# Designing a minibinder against Lutibacter phosphoglycolate phosphatase

The target is phosphoglycolate phosphatase from Lutibacter.

Target sequence: MSILNSYNNVIWDWNGTLLNDVQLCIEIVNDFLKIQNKTTLTIDSYKNAFDFPIIEYYKSVGLEFDEASFEELTHKFIYKYNSNVMKQPLHNHVLKVLDYCKTNNKTQYILTAANEKDVLKFINKFNITPYFKHITGLTNYRAESKTAIGIELMKQQQISTNSTVLIGDTTHDFEVAEQLNIDCILIANGHQNKERLERKSSKNTIVVSSLKELLYVQ

Starting binder sequence: QLPEELEERLDELFRILMFLGYMAGFSEAEQQKLAAKARAMIKDFEEDYEASDDDDDDEDDARLDELQKKFQSLFRKMMKEMKKSDDD

Backbone model:
């Protein structure tokens, strides 16, 4: 019996949850570390160190910067990320989970802080657009926060809070779910490891190791 | 009222600022405050553009550069305020 069995609505986060951008993020930070002649990260050391706020994470892995150079590093990160994100794959088992939800009459949505136009291009590239009833992201500087557009999504789509789950990969996704008054499942194969997710979430939040576990865990 | 290309550049500046706040660990409340202050600065930019009857692209670039400097100042100010609160 799937842990999704009790939910009629599934709201998916994008970055780190459906889109596997973890390796790209590691490569960018390793470029910064190499320029400073510092030890680079493996995927395991990245997941063990990655935490919020990101400025403290950068310090913990040995990056050196002041306030001005933190801004410069962040601009470089954004440029490299945006230049390469459209080349990144979906996480393993995404198609299986999306198909499971469709076959079992669960309505699926995307809620993301990413640019909505960019996400639409990405899901068209992967031919997964038909799985989603609605895709909601940020559209322009007049748009509200992820929480605000999430509230709008639930209202306009008439989504019940009682049978809805938000699936994400960070403690921020847990905070959004709390503000939407819906359940949260966190996937520990994105940017944060299982220990950090369990420490920061409530006892009513389920943490699983990968998308595969959504299909087979009771 | 703004040309589409100018609105897209404003949106890019805003998104970068919001990402900086996220990366620096701003709380949800701090992110909302950052967004509100940034939107006020964009509103001032829009009013200044409308008051100027000059559609020169070089002047648009200079206005955007000035806005970006204001965004940097805003971020740095809020970073200092957040860091003091967290250290206490």
């Amino acid at each position: 019996m799937s842990i999704l069995n009790s939910y009629n609505n599934v709201i998916w986060d994008w970055n780190g949850t459906l889109l596997n951008d973890v390796q790209l993020c590691i490569e960018i930070v390793n470029d910064f570390l190499k320029i400073q002649n510092k030890t680079t990260l493996t995927i395991d050391s990245y997941k063990n160190a990655f935490d919020f706020p990101i400025i403290e994470y950068y310090k913990s892995v040995g990056l050196e910067f002041d306030e001005a150079s933190f801004e410069e590093l962040t601009h470089k990160f954004i440029y490299k990320y945006n230049s390469n994100v459209m080349k990144q794959p979906l996480h393993n088992h995404v198609l299986k989970v999306l198909d499971y939800c469709k076959t079992n009459n669960k309505t699926q949505y995307i809620l993301t802080a990413a640019n909505e136009k960019d996400v639409l291009k990405f899901i068209n590239k992967f031919n997964i657009t038909p799985y989603f009833k609605h895709i909601t992201g940020l559209t322009n500087y007049r748009a509200e926060s992820k929480t605000a557009i999430g509230i709008e999504l639930m209202k306009q789509q008439q989504i019940s809070t009682n049978s809805t789950v938000l699936i994400g990969d960070t403690t921020h996704d847990f905070e959004v779910a709390e503000q939407l008054n819906i359940d949260c499942i966190l996937i520990a194969n994105g940017h944060q490891n299982k220990e950090r997710l369990e420490r920061k979430s409530s006892k009513n939040t389920i943490v699983v190791s990968s998308l595969k576990e959504l299909l087979y865990v009771q | 009222q703004l040309p589409e290309e100018l609105e897209e550049r404003l949106d890019e500046l805003f998104r970068i600022l919001m990402f900086l706040g996220y990366m620096a660990g701003f709380s949800e409340a701090e992110q909302q405050k950052l967004a509100a202050k940034a939107r006020a600065m964009i509103k001032d930019f829009e009013e200044d553009y409308e008051a100027s009857d000059d559609d020169d692209d070089d002047e648009d670039d200079a206005r955007l550069d000035e806005l970006q400097k204001k965004f940097q100042s805003l971020f740095r100010k809020m970073m200092k305020e957040m860091k003091k609160s967290d250290d206490d």

All structures and binding outcomes here are computed predictions, not laboratory measurements.

## Arginine in place of Lys83

With arginine in place of the binder's Lys83, the modelled interface is essentially unchanged. The lysine, on helix 3, has no consistent partner, and arginine only grazes target Ile55. The starting binder remains the parent sequence, the best so far and the basis for the next design.

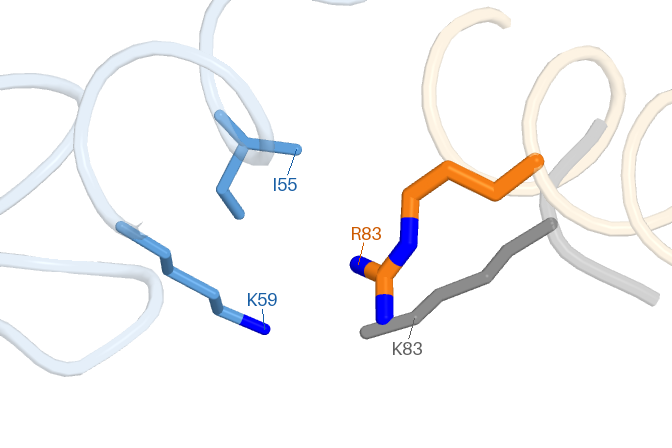
Arginine in place of binder Lys83, with the old side chain gray, the new one orange, and target Ile55 and Lys59 blue. Throughout, dashed lines are the polar contacts of just the one model drawn; some don't hold up in repeat predictions, and the text doesn't count them.

## Lysine in place of Arg15

Lysine in place of Arg15, on binder helix 1, leaves the modelled interface much as it was. Both side chains are positive, and both merely brush target Asn115. The parent sequence keeps arginine.

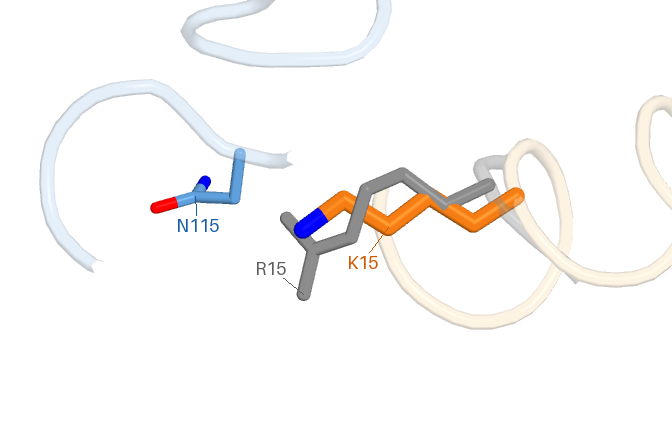
Lysine in place of binder Arg15, shown with target Asn115.

## Methionine in place of Arg39

The modelled interface holds steady with methionine in place of Arg39, on binder helix 2. Arginine hydrogen-bonds to the backbone of target Tyr141 and Ala143, whereas methionine rests against Tyr141 and Arg142. Binder Glu7 and Glu46 also lose their salt bridges to target Arg142, and binder Asp11 its hydrogen bond to the Tyr141 backbone. The new packing may offset these polar losses, but the replacement is not kept.

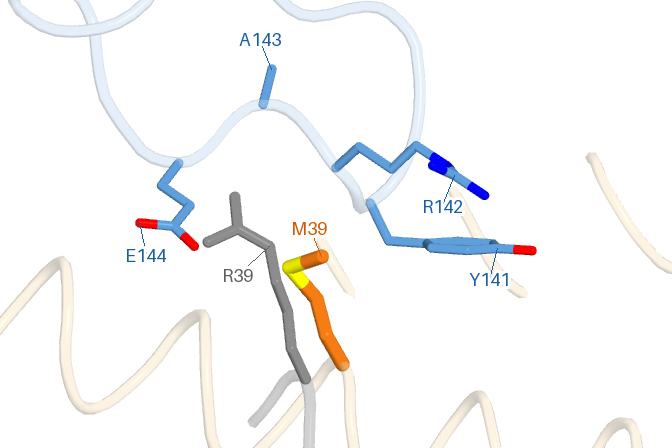
Methionine in place of binder Arg39, shown with target Tyr141, Arg142, Ala143 and Glu144.

## Serine in place of Met23

With serine in place of Met23, on binder helix 1, the modelled interface improves greatly. Methionine lies against target Ile54 and Tyr58, and its backbone hydrogen-bonds to that of Ile55. Serine keeps this bond, adds another between its backbone and that of Ile54, and nestles against target Ile54 and Phe70. A small side chain probably lets the two main chains approach closely enough to pair more fully. This design becomes the parent sequence.

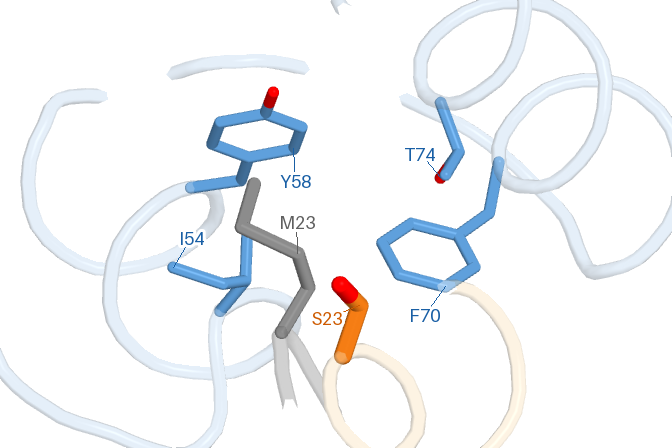
Serine in place of binder Met23, shown with target Ile54, Tyr58, Phe70 and Thr74.

## Methionine in place of Arg76

Methionine in place of Arg76, on binder helix 3, makes the modelled interface deteriorate. Arginine lies along target Glu71 and forms a salt bridge with it, while the uncharged methionine meets target Glu67 instead. Binder Gln72 gains contact and a hydrogen bond with Glu71, but this neutral partner apparently cannot make up for the lost charge pair. Arg76 stays.

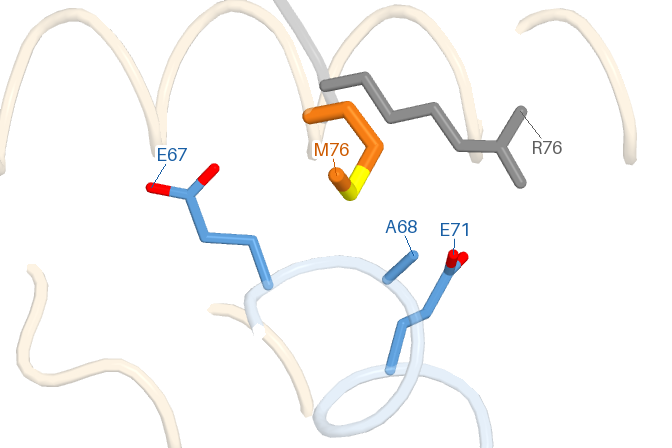
Methionine in place of binder Arg76, shown with target Glu67, Ala68 and Glu71.

## Serine in place of Arg39

Serine in place of binder Arg39 makes little difference to the modelled interface. The short side chain gives up arginine's hydrogen bonds to the target backbone and scarcely reaches Tyr141. Target Arg142 loses its salt bridge with binder Glu46 but gains contact with binder Phe14. Arg39 is retained, although both replacements suggest that its bonds are dispensable.

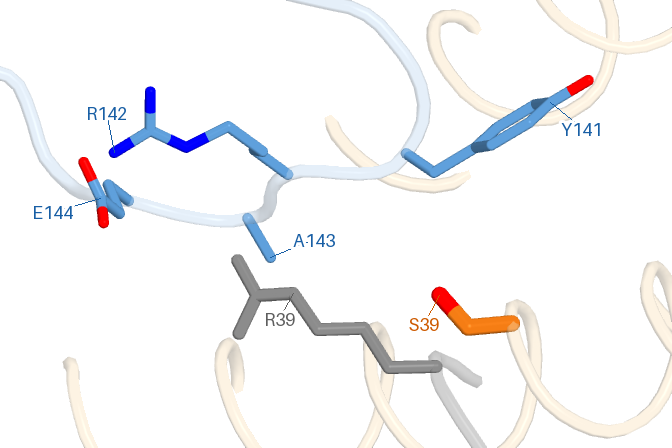
Serine in place of binder Arg39, shown with target Tyr141, Arg142, Ala143 and Glu144.

## Replacing Leu10, Gly25, Gln72 and Arg76

This design has phenylalanine in place of Leu10, proline in place of Gly25, tyrosine in place of Gln72 and lysine in place of Arg76. The modelled interface deteriorates severely.

In the parent sequence, Leu10 on helix 1 sits against target Tyr141, and Gly25, in a loop, skims target Pro53. On helix 3, Gln72 lightly touches target Glu71, the salt-bridge partner of Arg76. The altered binder cannot be placed reliably on the target, so there are no new contacts to explain the result. Proline might restrict the loop, or the aromatic rings might crowd their neighbours, but no single replacement can be blamed. All are discarded.

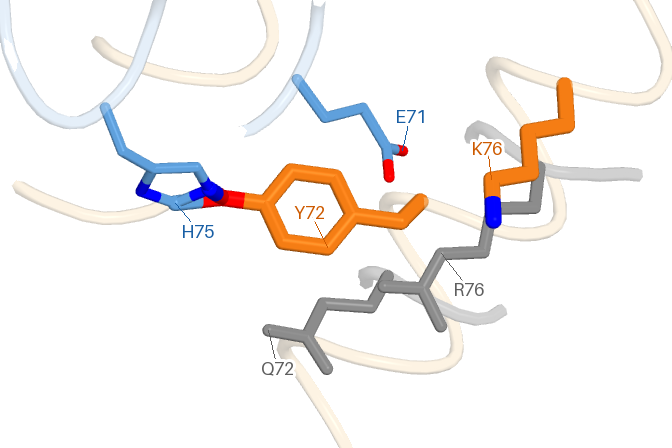
Tyrosine in place of binder Gln72 and lysine in place of binder Arg76, shown with target Glu71 and His75.

## Leucine in place of Glu8

With leucine in place of Glu8, on binder helix 1, the modelled interface is about the same. Glutamate's salt bridge to target Lys117 disappears, and leucine finds no lasting partner. Not every charge pair, it seems, carries much weight. The parent sequence keeps Glu8.

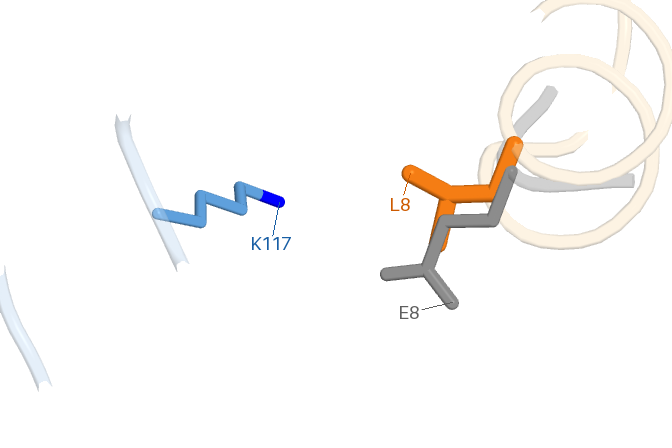
Leucine in place of binder Glu8, shown with target Lys117.

## Phenylalanine in place of Tyr22

Phenylalanine in place of Tyr22, on binder helix 1, improves the modelled interface. In the parent sequence tyrosine only grazes target Pro53, whereas phenylalanine settles against target Phe52. The two differ by a hydroxyl group, and removing it plausibly lets the ring lie beside a nonpolar neighbour without burying a polar atom. Phe22 joins Ser23 in the parent sequence.

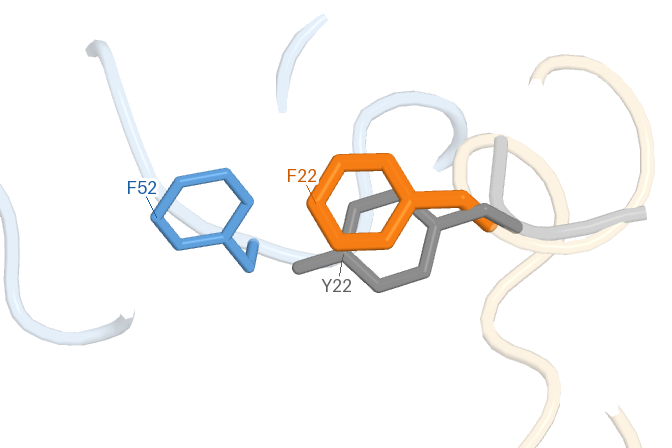
Phenylalanine in place of binder Tyr22, shown with target Phe52.

## Tryptophan in place of Ser23

When the binder carries tryptophan in place of Ser23, the modelled interface deteriorates. Tryptophan preserves the backbone bonds to target Ile54 and Ile55 and the contacts with Ile54 and Phe70, and it extends to target Thr74 and Phe77. However, binder Phe19 loses those same two partners. The large ring appears to displace a neighbour rather than cover fresh surface. Ser23 is kept.

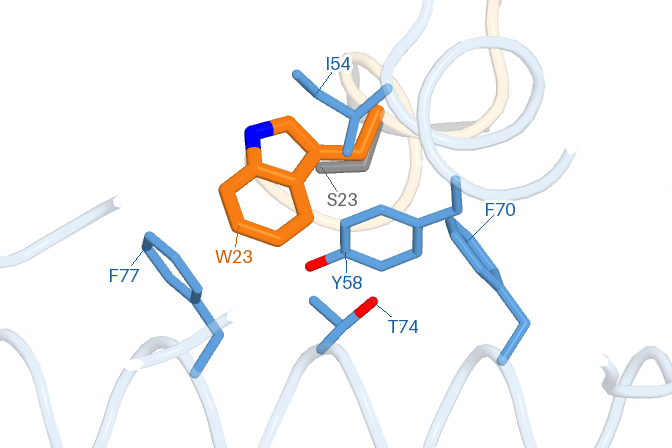
Tryptophan in place of binder Ser23, shown with target Ile54, Tyr58, Phe70, Thr74 and Phe77.

## Lysine in place of Gln72

Lysine in place of Gln72, on binder helix 3, has no clear effect on the modelled interface. Glutamine brushes target Glu71, and lysine brushes both Glu71 and His75 without forming a salt bridge. Binder Met79 gains contact with target Glu67, to no evident benefit. The parent sequence stands.

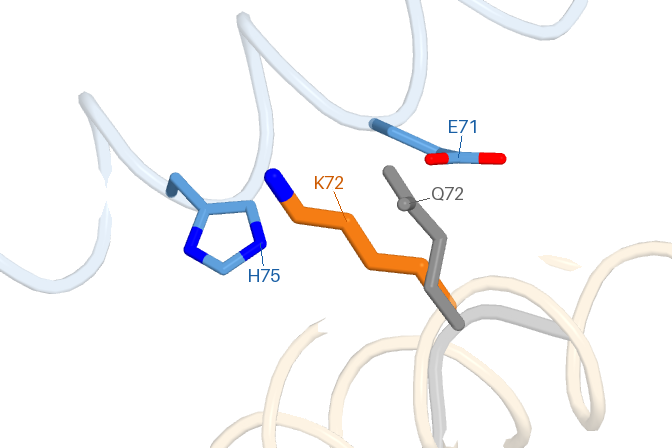
Lysine in place of binder Gln72, shown with target Glu71 and His75.

## Glutamine in place of Glu46

Given glutamine in place of Glu46, on binder helix 2, the modelled interface stays level. The neutral amide keeps the hydrogen bond to target Tyr141 but loses the salt bridge to target Arg142. A new hydrogen bond from binder Glu7 to Tyr141 may compensate. The replacement is not carried forward.

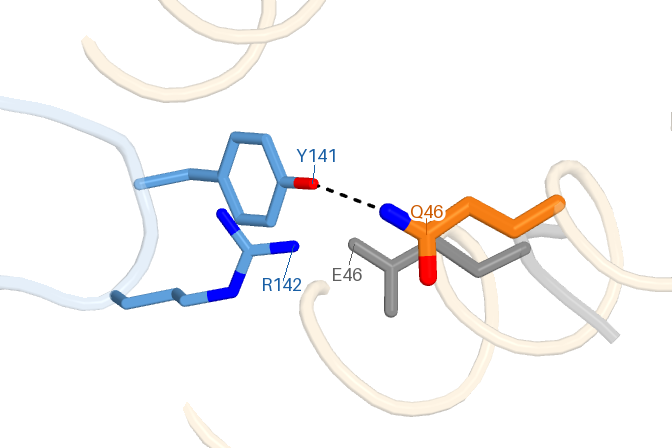
Glutamine in place of binder Glu46, shown with target Tyr141 and Arg142.

## Replacing Asp11, Phe19, Ala24 and Gln31

This design has alanine in place of Asp11, isoleucine in place of Phe19 and tyrosine in place of Ala24 on helix 1, with leucine in place of Gln31 on helix 2. The modelled interface improves.

Asp11 contacts target Asn140 and hydrogen-bonds to the Tyr141 backbone, whereas alanine only skims that loop. Ile19 keeps phenylalanine's contact with target Ile78 but gives up Thr74 and Phe77. Tyr24 presses against target Ile55 and Phe70, which alanine hardly reaches. Leu31 lightly touches target Glu144 and Ser145, where glutamine has no regular partner.

Elsewhere, binder Met18 gains contact with target Glu144, and binder Phe22 with target His172. Binder Arg39 loses its bond to target Ala143, binder Glu46 loses its salt bridge, and binder Glu28 comes close to the like charge of Glu144. Added nonpolar packing may outweigh these costs, but the credit cannot be divided among the replacements. All four enter the parent sequence.

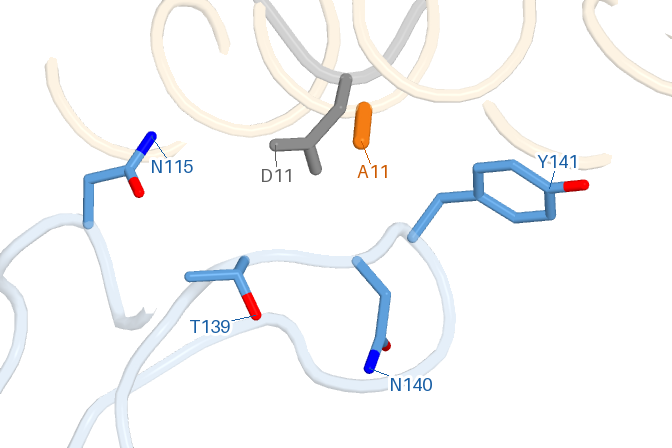
Alanine in place of binder Asp11, shown with target Asn115, Thr139, Asn140 and Tyr141.

## Arginine in place of Lys83, revisited

In this parent sequence, arginine in place of Lys83 again leaves the modelled interface about the same. The lysine now forms a salt bridge with target Glu67, which arginine preserves while adding some packing. Either positive side chain seems to serve, and lysine stays.

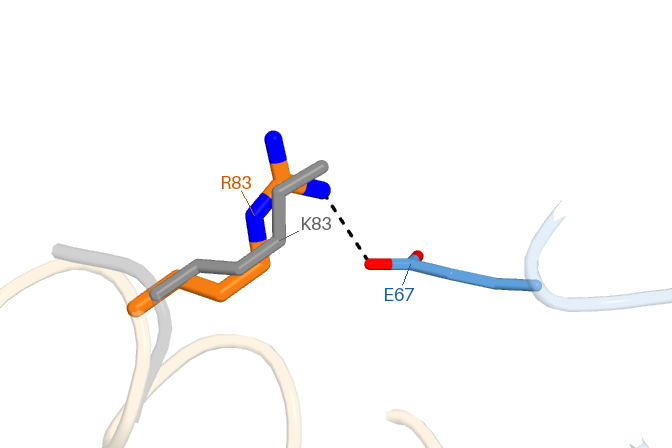
Arginine in place of binder Lys83, shown with target Glu67.

## Alanine in place of Gln32

Alanine in place of Gln32, on binder helix 2, brings no appreciable change to the modelled interface. Glutamine lies against target Glu144, which alanine scarcely reaches. Meanwhile, binder Glu28 escapes the charge of Glu144 and hydrogen-bonds to target Thr147, so loss and gain may cancel. Gln32 is retained.

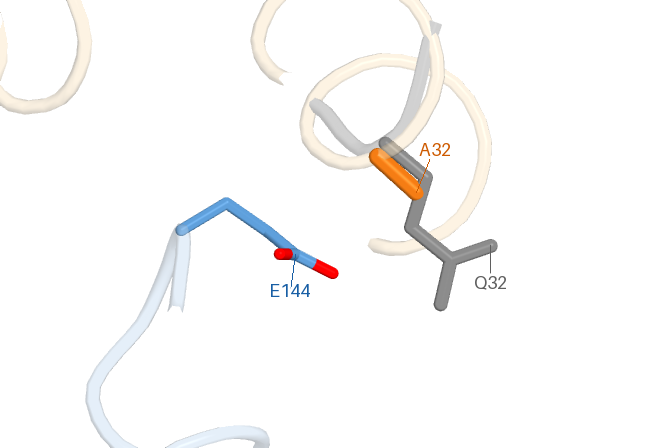
Alanine in place of binder Gln32, shown with target Glu144.

## The resulting binder and what the target favors

The best design combines Ser23 and Phe22 with the jointly introduced Ala11, Ile19, Tyr24 and Leu31. Its modelled interface is greatly improved over the start and is predicted with confidence.

Final binder sequence: QLPEELEERLAELFRILMILGFSYGFSEAELQKLAAKARAMIKDFEEDYEASDDDDDDEDDARLDELQKKFQSLFRKMMKEMKKSDDD

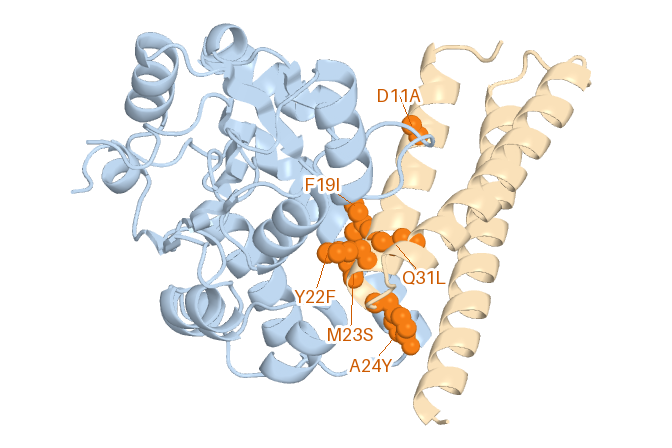
The final complex, with the target pale blue, the binder pale orange and side chains that differ from the start as orange spheres.

The predictions favor a small residue at binder position 23, where the backbone pairs with target Ile54 and Ile55, and a nonpolar ring at position 22, beside target Phe52. Nearby, binder Ile16, Ile19, Leu20 and Tyr24 cover a largely hydrophobic surface that includes target Ile55, Phe70, Thr74 and Ile78, although none is tested alone. On helix 3, the predictions favor arginine at position 76, opposite target Glu71.

Binder positions 8, 15, 32, 39, 46, 72 and 83 tolerate the replacements tried, even where a salt bridge or hydrogen bond is lost. What the predictions disfavor is a bulky methionine or tryptophan at position 23, an uncharged methionine at position 76, and the combination of Phe10, Pro25, Tyr72 and Lys76.